# Nanobody replacements against a CopG family regulator

The starting design was a nanobody modelled against a CopG family transcriptional regulator from Chromatiales.

Target sequence: MKLSRTQQKQVNIRLDDETLERLDTCRTELRDQFANIPTRSDVVRMAIEEFLEKRGVGTGRGPTS

Starting nanobody: QVQLVETGGGSVQAGDSLTLSCAASERIDDSWVLGWYRQVPGKEREPVAALFIRIGKTNYADSVEGRFTISRDNAKNTMYLRMSSLKPEDTAVYYCAASRGVLRRGAEIYWGQGTQVTVSS

Structure prediction before any mutation:
């Protein structure tokens, strides 16, 4: 059973083939750090969170908590 | 900086369960990825389980999927590895790990000292 922090909603984005290939290469390289090959969604979600944190847009939890 | 201390290792019989704990000396926030690794003497350390705190996602090595569960108690600043249906092949030294900046190559990983798990047939 997967716990959700909030009710998740789906968004759709379009990426060209080259970008998808680069994403899949990255996913493979991250296997050892993530115990298995992370999904495209995993990597995209983490990248979005990193971007928002760097711009100072928090989730209400604070970056240090 | 972050010190990690594993406890809960020991010797058990095949089919038994065992839970490992990993306490962190400093606060672990959402920016960290937590993990368990294991190493058999003479072999490379291999990943077992990971918890991506920020996105609430867990991943497992194929060899332990369905048998092992990684979890976290935020209030105690402690993570766990619940191991069930243990097999002799699971015998290893288990290390907890914490890393930040994992999307970059060369992200630094902080390691615990390891705890031995031995599974007899």
């Amino acid at each position: 059973m997967k716990l959700s922090r909030t009710q998740q909603k789906q968004v759709n984005i379009r990426l060209d083939d080259e970008t998808l290939e680069r994403l899949d290469t990255c996913r493979t390289e991250l296997r050892d750090q993530f115990a298995n090959i992370p999904t495209r969604s995993d990597v995209v979600r983490m990248a979005i969170e990193e971007f928002l944190e760097k711009r100072g847009v928090g989730t209400g939890r604070g970056p240090t908590s | 900086q972050v010190q990690l201390v594993e406890t809960g290792g020991g010797s058990v019989q095949a089919g038994d369960s065992l839970t490992l704990s990993c306490a962190a000396s400093e606060r672990i926030d959402d920016s960290w990825v937590l993990g368990w690794y294991r190493q058999v003497p003479g072999k490379e350390r291999e990943p077992v389980a990971a918890l991506f705190i920020r996105i609430g996602k867990t991943n497992y090595a194929d060899s332990v999927e369905g048998r092992f569960t990684i979890s976290r108690d935020n209030a105690k600043n402690t993570m766990y590895l619940r191991m069930s249906s243990l097999k002799p092949e699971d015998t290893a030294v288990y290390y907890c790990a914490a890393s930040r900046g994992v999307l970059r190559r060369g992200a630094e990983i902080y390691w615990g000292q390891g705890t031995q798990v031995t599974v007899s047939s």

Residues are numbered sequentially along each chain, without an antibody scheme. Everything said here about structures and binding comes from computation, with nothing measured.

The binder's A50, F52 and V102 gathered around target F34, while its I55 and L103 lay against the helix bearing target M46. Binder R54, K57 and R105 formed salt bridges with target E53, D42 and E29, respectively. Binder Y37 and N59 through D62 hydrogen-bonded along the target's D32–N36 stretch.

Each candidate was built on, and compared with, the template: the best design up to that point.

## D29R+G56I+L103H

Variant D29R+G56I+L103H was predicted to be affinity-preserving, and the template stayed. Histidine lost the leucine's packing on target M46 and A47, while binder V102 picked up target L30. Binder position 29 made no lasting contact either way, and isoleucine gave up G56's faint touch on target R5.

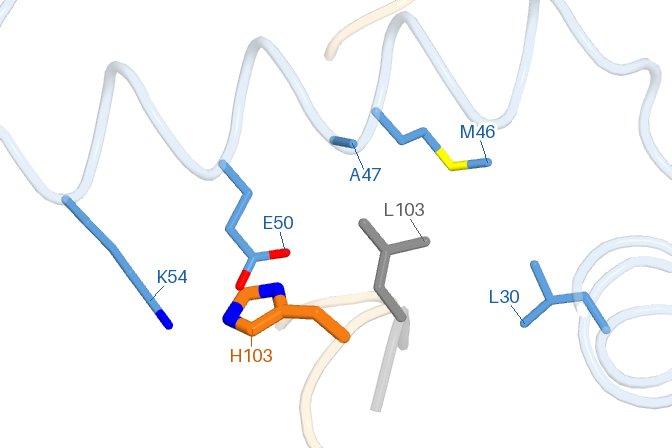
L103H near target M46, A47 and E50, with the old side chain gray, the new one orange and target residues blue. The close-ups each come from a single predicted structure, whose polar contacts are dashed; the text goes by what most predictions agree on, which may be fewer bonds.

## D30R

D30R left the modelled complex about as stable and was not kept. The aspartate had no regular partner, whereas arginine formed salt bridges with target E49 and E53. Binder P47, A61 and D62 lost contacts with target D32, A35 and N36, respectively, which may have offset the gain.

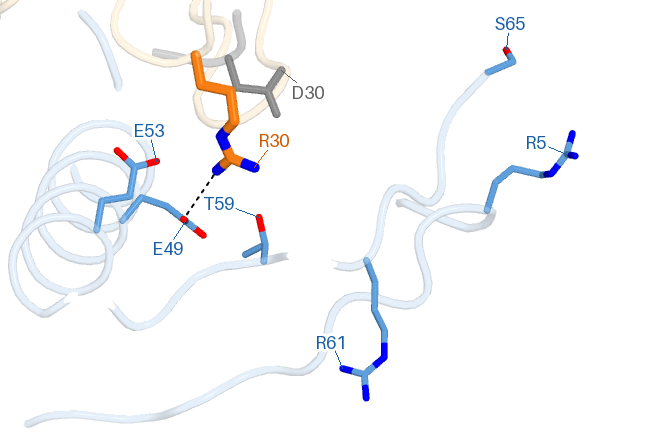
D30R with target E49, E53, T59 and R61.

## L103R

The L103R variant's predicted affinity was maintained, leaving the template in place. Arginine abandoned target M46 and A47 and only grazed Q33. Binder V102 gained packing on target L30 and M46, perhaps covering for the missing leucine.

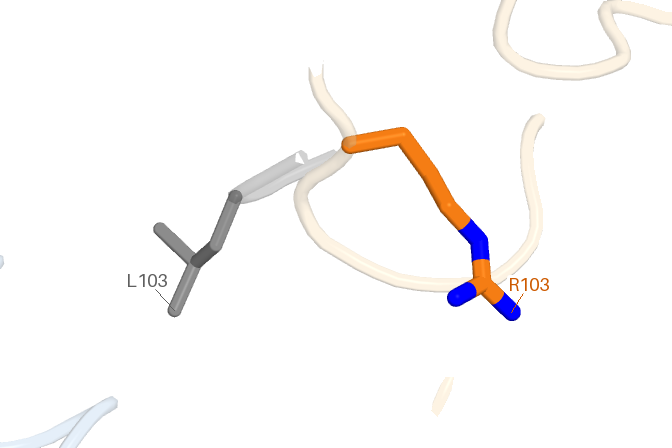
L103R, with the old binder laid onto the new pose and no target residue close enough to draw.

## K57R+N59D

Variant K57R+N59D was predicted to be affinity-lowering and was dropped. Binder K57 had paired with target D42, and N59 had hydrogen-bonded to the backbone of target F34. The candidate could not be placed reliably. Aspartate lacks asparagine's hydrogen-bond donor, a possible cause, but neither replacement was tested alone.

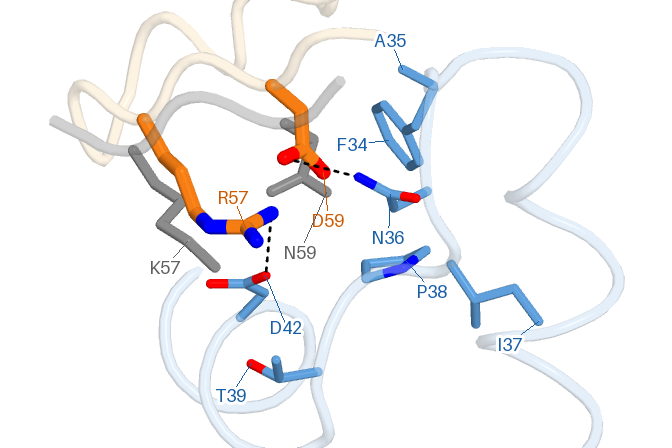
K57R+N59D beside target F34, N36 and D42.

## I53V

I53V made little difference to the computed stability of the complex and was set aside. Neither side chain at this CDR2 position engaged the target consistently, so removing a methyl group probably cost little.

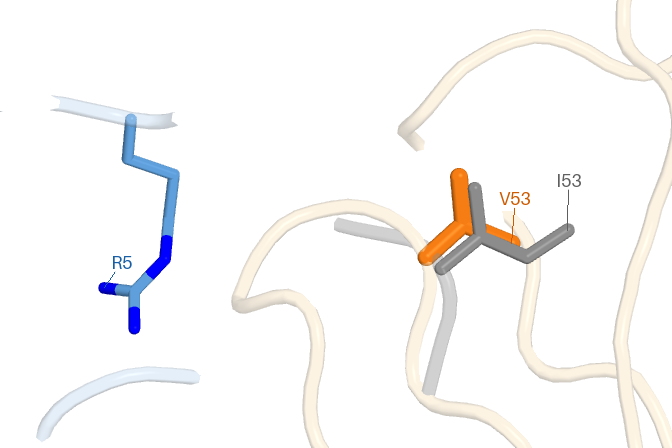
I53V with target R5.

## W32D

The W32D variant's predicted affinity increased, and it became the template. Neither tryptophan nor aspartate at this CDR1 position held a lasting target contact, but binder F52 gained packing on target P38. Any benefit was probably indirect, perhaps through the way the binder's loops settled.

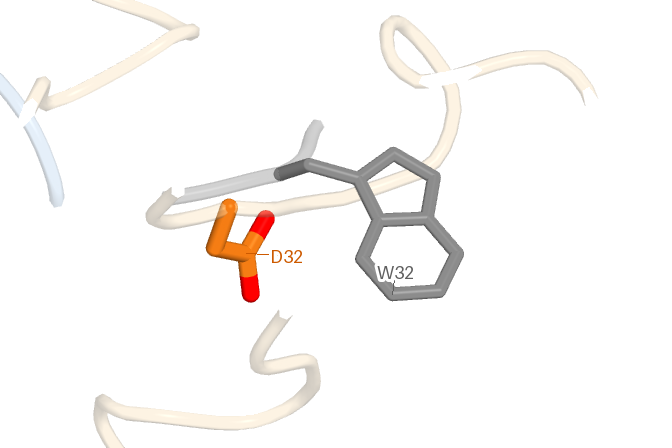
W32D, with no target residue near enough to show.

## I55D+N59Y+L103R

Variant I55D+N59Y+L103R was predicted to be strongly affinity-lowering and was discarded. No dependable pose emerged. Binder I55 had packed on target D42, R45 and M46, N59 had bonded to the F34 backbone, and L103 had covered M46, A47 and E50. L103R had been tolerated earlier, so suspicion fell on the acid introduced near target D42, the bulky tyrosine, or the combination.

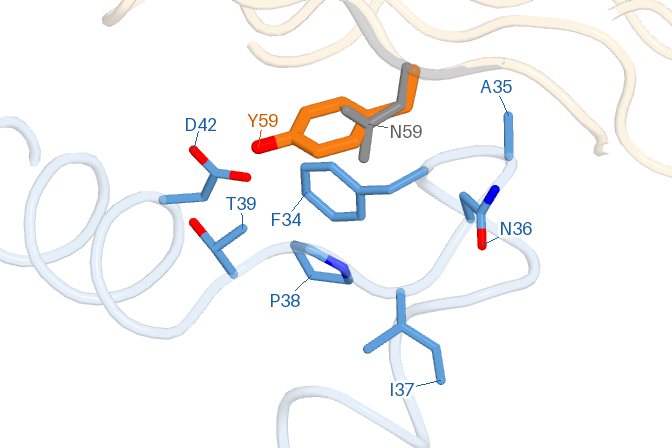
N59Y near target F34, A35 and N36, with the variant laid onto the earlier design's pose.

## D29N

D29N left the modelled complex essentially unchanged and was not adopted. Neither residue at this CDR1 position had a stable target partner, consistent with the charge mattering little.

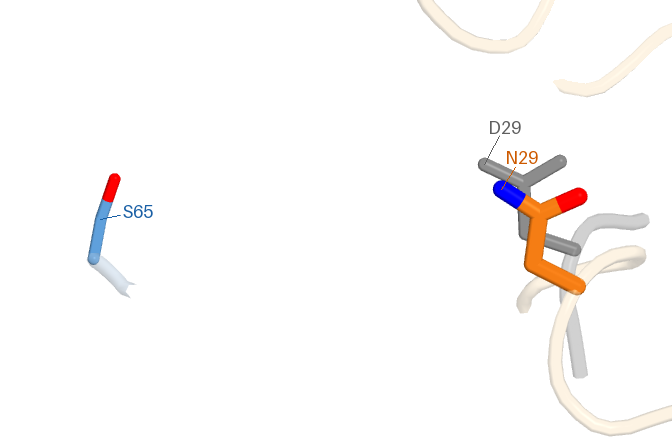
D29N with target S65.

## F52M

The F52M variant's computed affinity rose, making it the new template. Methionine retained the phenylalanine's packing on target F34, D42 and M46 but released P38, and binder L103 lost target E50. A flexible chain may have fitted this largely nonpolar patch better than a rigid ring, though the contacts alone did not explain the gain.

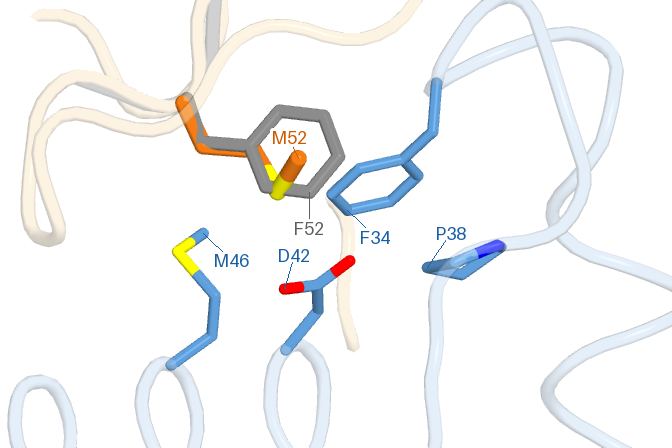
F52M among target F34, P38, D42 and M46.

## A50Y+N59L

Variant A50Y+N59L was predicted to be severely affinity-lowering and was rejected. Binder A50 had packed on target F34, and N59 had bonded to that residue's backbone. The candidate found no convincing placement. Tyrosine may have crowded the site, and leucine's side chain cannot hydrogen-bond, but their effects could not be separated.

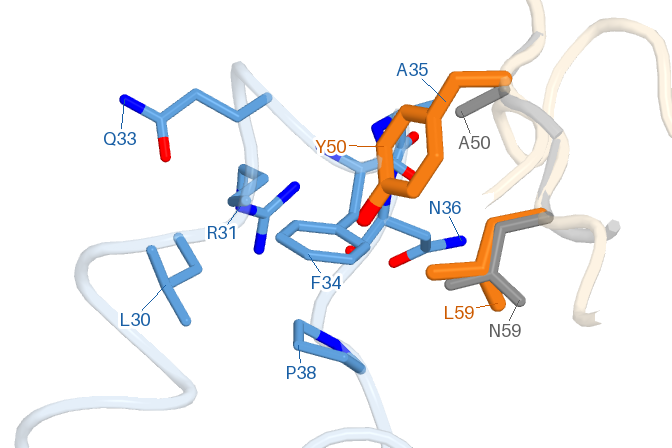
A50Y+N59L around target F34 and A35, with the variant superimposed on the earlier design's pose.

## S31F

S31F had little effect on the predicted complex, so the template stood. Like the serine before it, the CDR1 phenylalanine found no consistent target surface to pack against.

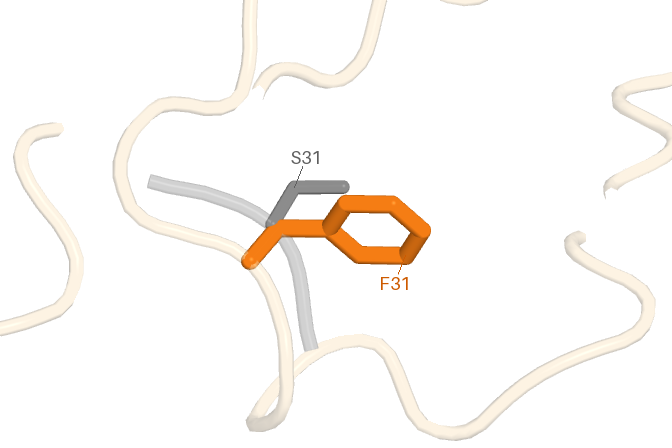
S31F, with no target residue within drawing range.

## R104T

The R104T variant's predicted affinity held level, and it was not carried forward. The CDR3 arginine had paired with target E50 while sitting close to the positive target K54. Threonine merely brushed E50, so an attraction and a repulsion may have been removed together.

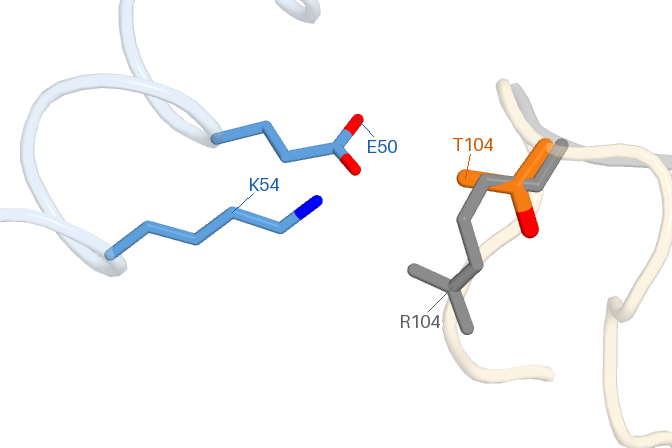
R104T beside target E50 and K54.

## D30R+I53V+R54S

Variant D30R+I53V+R54S was predicted to be affinity-enhancing and became the template. Binder S54 still packed on target E49 but gave up the salt bridge to E53. The previously unengaged position 30 took over that bridge and also packed on and hydrogen-bonded to target T59. Binder V53 stayed out of contact, V102 gained target Q33, and K57 lost its packing on target D42.

D30R and I53V had each been neutral on the starting design. Removing R54 may have made room for R30 at the acidic patch, but R54S was never tried alone.

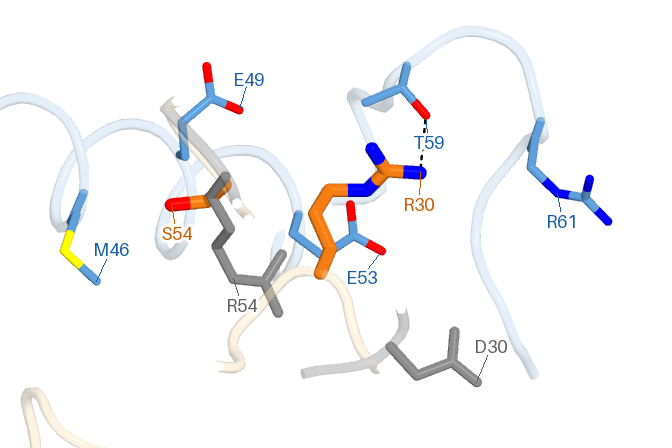
R54S and D30R near target E49, E53 and T59.

## S31F+S99I

S31F+S99I stabilized the modelled complex and was carried forward. In CDR3, isoleucine packed against target Q33, which serine had scarcely reached. Binder F31, replacing an unengaged serine, skimmed target G62 and P63, and K57 regained its packing on target D42. The earlier neutrality of S31F pointed toward the larger nonpolar surface of I99, although the template had changed since that test.

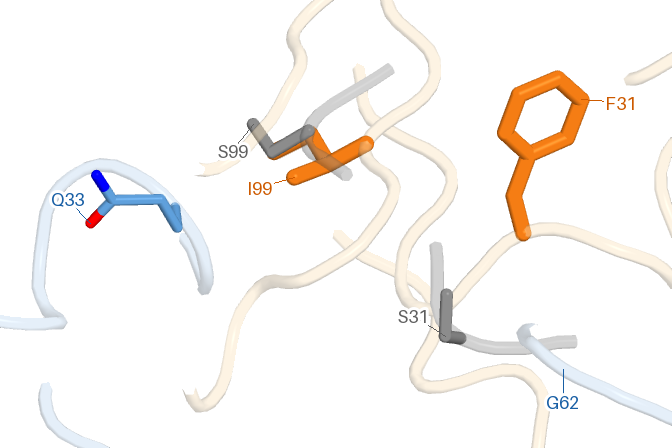
S99I and S31F with target Q33 and G62.

## D29E

The D29E variant's expected affinity was maintained, and the template was retained. Binder D29 had by then formed a backbone-to-backbone hydrogen bond with target G62. Glutamate only brushed target R61, G62 and P63, suggesting that the bond was dispensable.

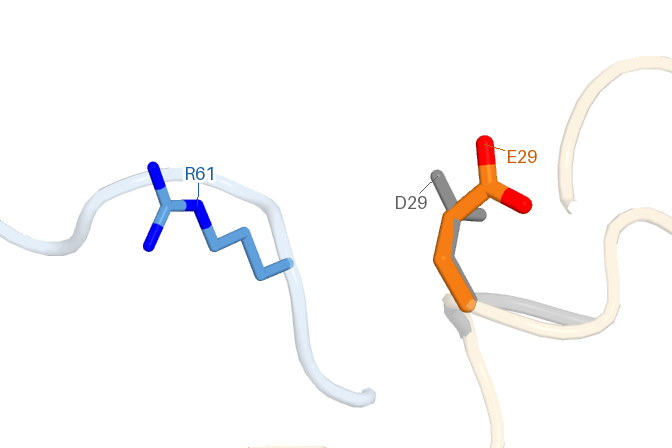
D29E beside target R61.

## V102L

Variant V102L was predicted to be affinity-lowering and was not kept. Leucine preserved valine's packing on target Q33 and F34 and added L30. However, binder N59 lost its bond to the target F34 backbone, and binder L103 exchanged target A47 for E50. The longer side chain seemed to reach further at the expense of the surrounding fit.

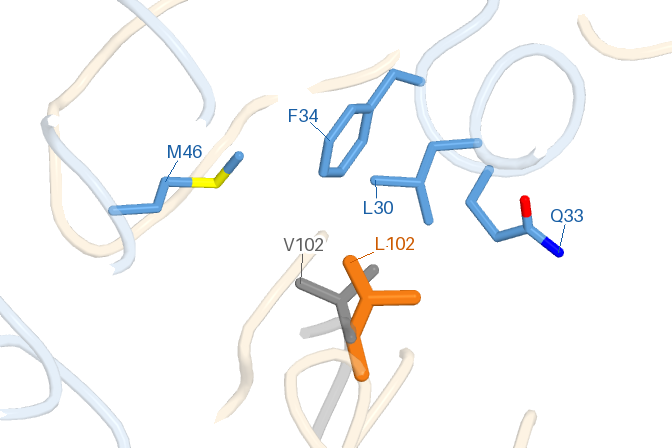
V102L among target L30, Q33, F34 and M46.

## V53P+V102Y

V53P+V102Y greatly destabilized the predicted complex and was dropped. Tyrosine packed on target P38 and M46 in place of valine's Q33 and F34. Proline lost binder V53's light touch on target R61 and G62. Excess bulk at 102 would agree with the V102L result, but proline could also have distorted CDR2.

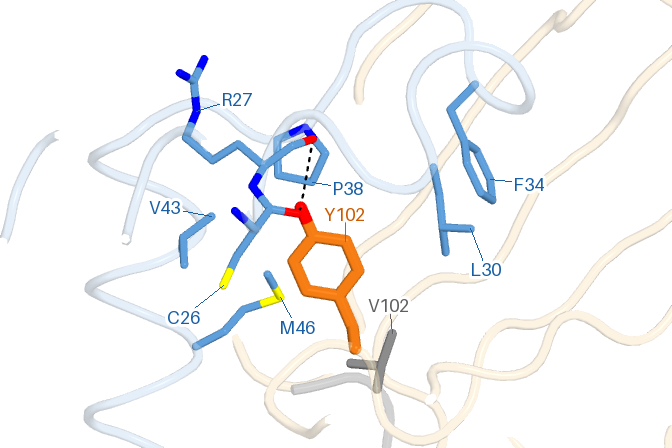
V102Y with target L30, F34, P38 and M46.

## F31A+V102L+L103F

The F31A+V102L+L103F variant's predicted affinity decreased, so the template remained. Binder L102 kept target F34 but lost Q33, and F103 kept target M46 but lost A47. Binder A31 grazed only target P63, where phenylalanine had also touched G62. V102L had been unfavorable alone and may have accounted for the decline.

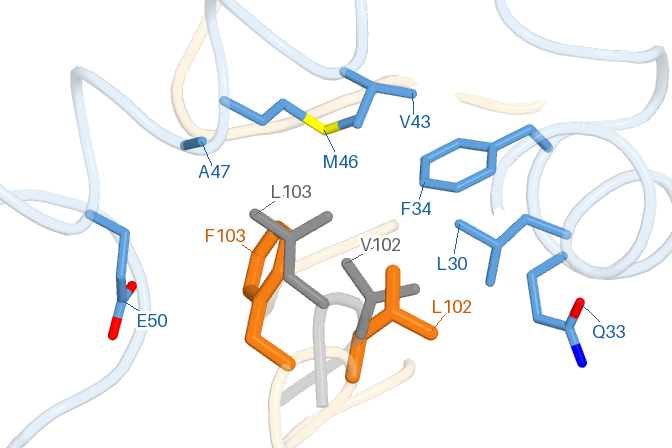
V102L and L103F near target Q33, F34, M46 and A47.

## The resulting design

The best design overall carried D30R+S31F+W32D+F52M+I53V+R54S+S99I. It was predicted to bind far better than the start, with a confidently modelled interface.

Final nanobody: QVQLVETGGGSVQAGDSLTLSCAASERIDRFDVLGWYRQVPGKEREPVAALMVSIGKTNYADSVEGRFTISRDNAKNTMYLRMSSLKPEDTAVYYCAAIRGVLRRGAEIYWGQGTQVTVSS

Binder V33 now also packed on target F34, and binder D32 on target P63. The binder's R30 salt bridge was not among the final contacts, and its R72 sat near the like-charged target R61.

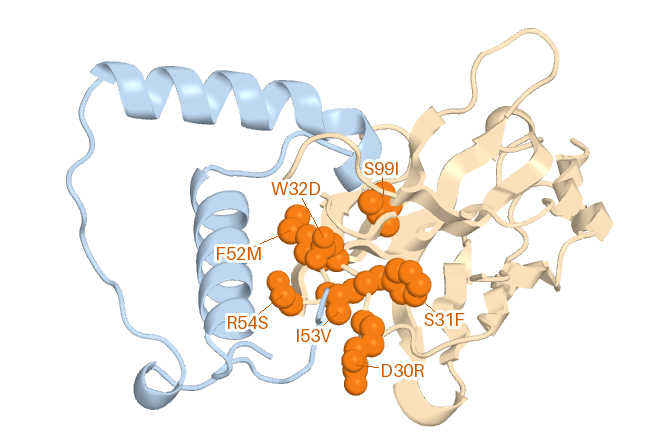
The final complex, with the target pale blue, the binder pale orange and side chains that differ from the start as orange spheres.

## What this target wants

The predictions favored a close nonpolar fit around target F34 and M46: alanine at binder position 50, flexible methionine at 52, isoleucine at 55 and compact valine at 102, with isoleucine at 99 against target Q33. Around that core, they supported keeping binder K57 opposite target D42, and binder Y37, N59, Y60 and D62 hydrogen-bonded to the target's D32–N36 stretch. The evidence for 50, 55, 57, 59 and 99 came only from combined replacements.

Binder positions 29, 103 and 104 tolerated changes of charge with little predicted effect, and an added salt bridge did not by itself improve the design. The predictions argued against enlarging V102 and for caution at N59, since every candidate that replaced it, always alongside other changes, lacked a reliable pose.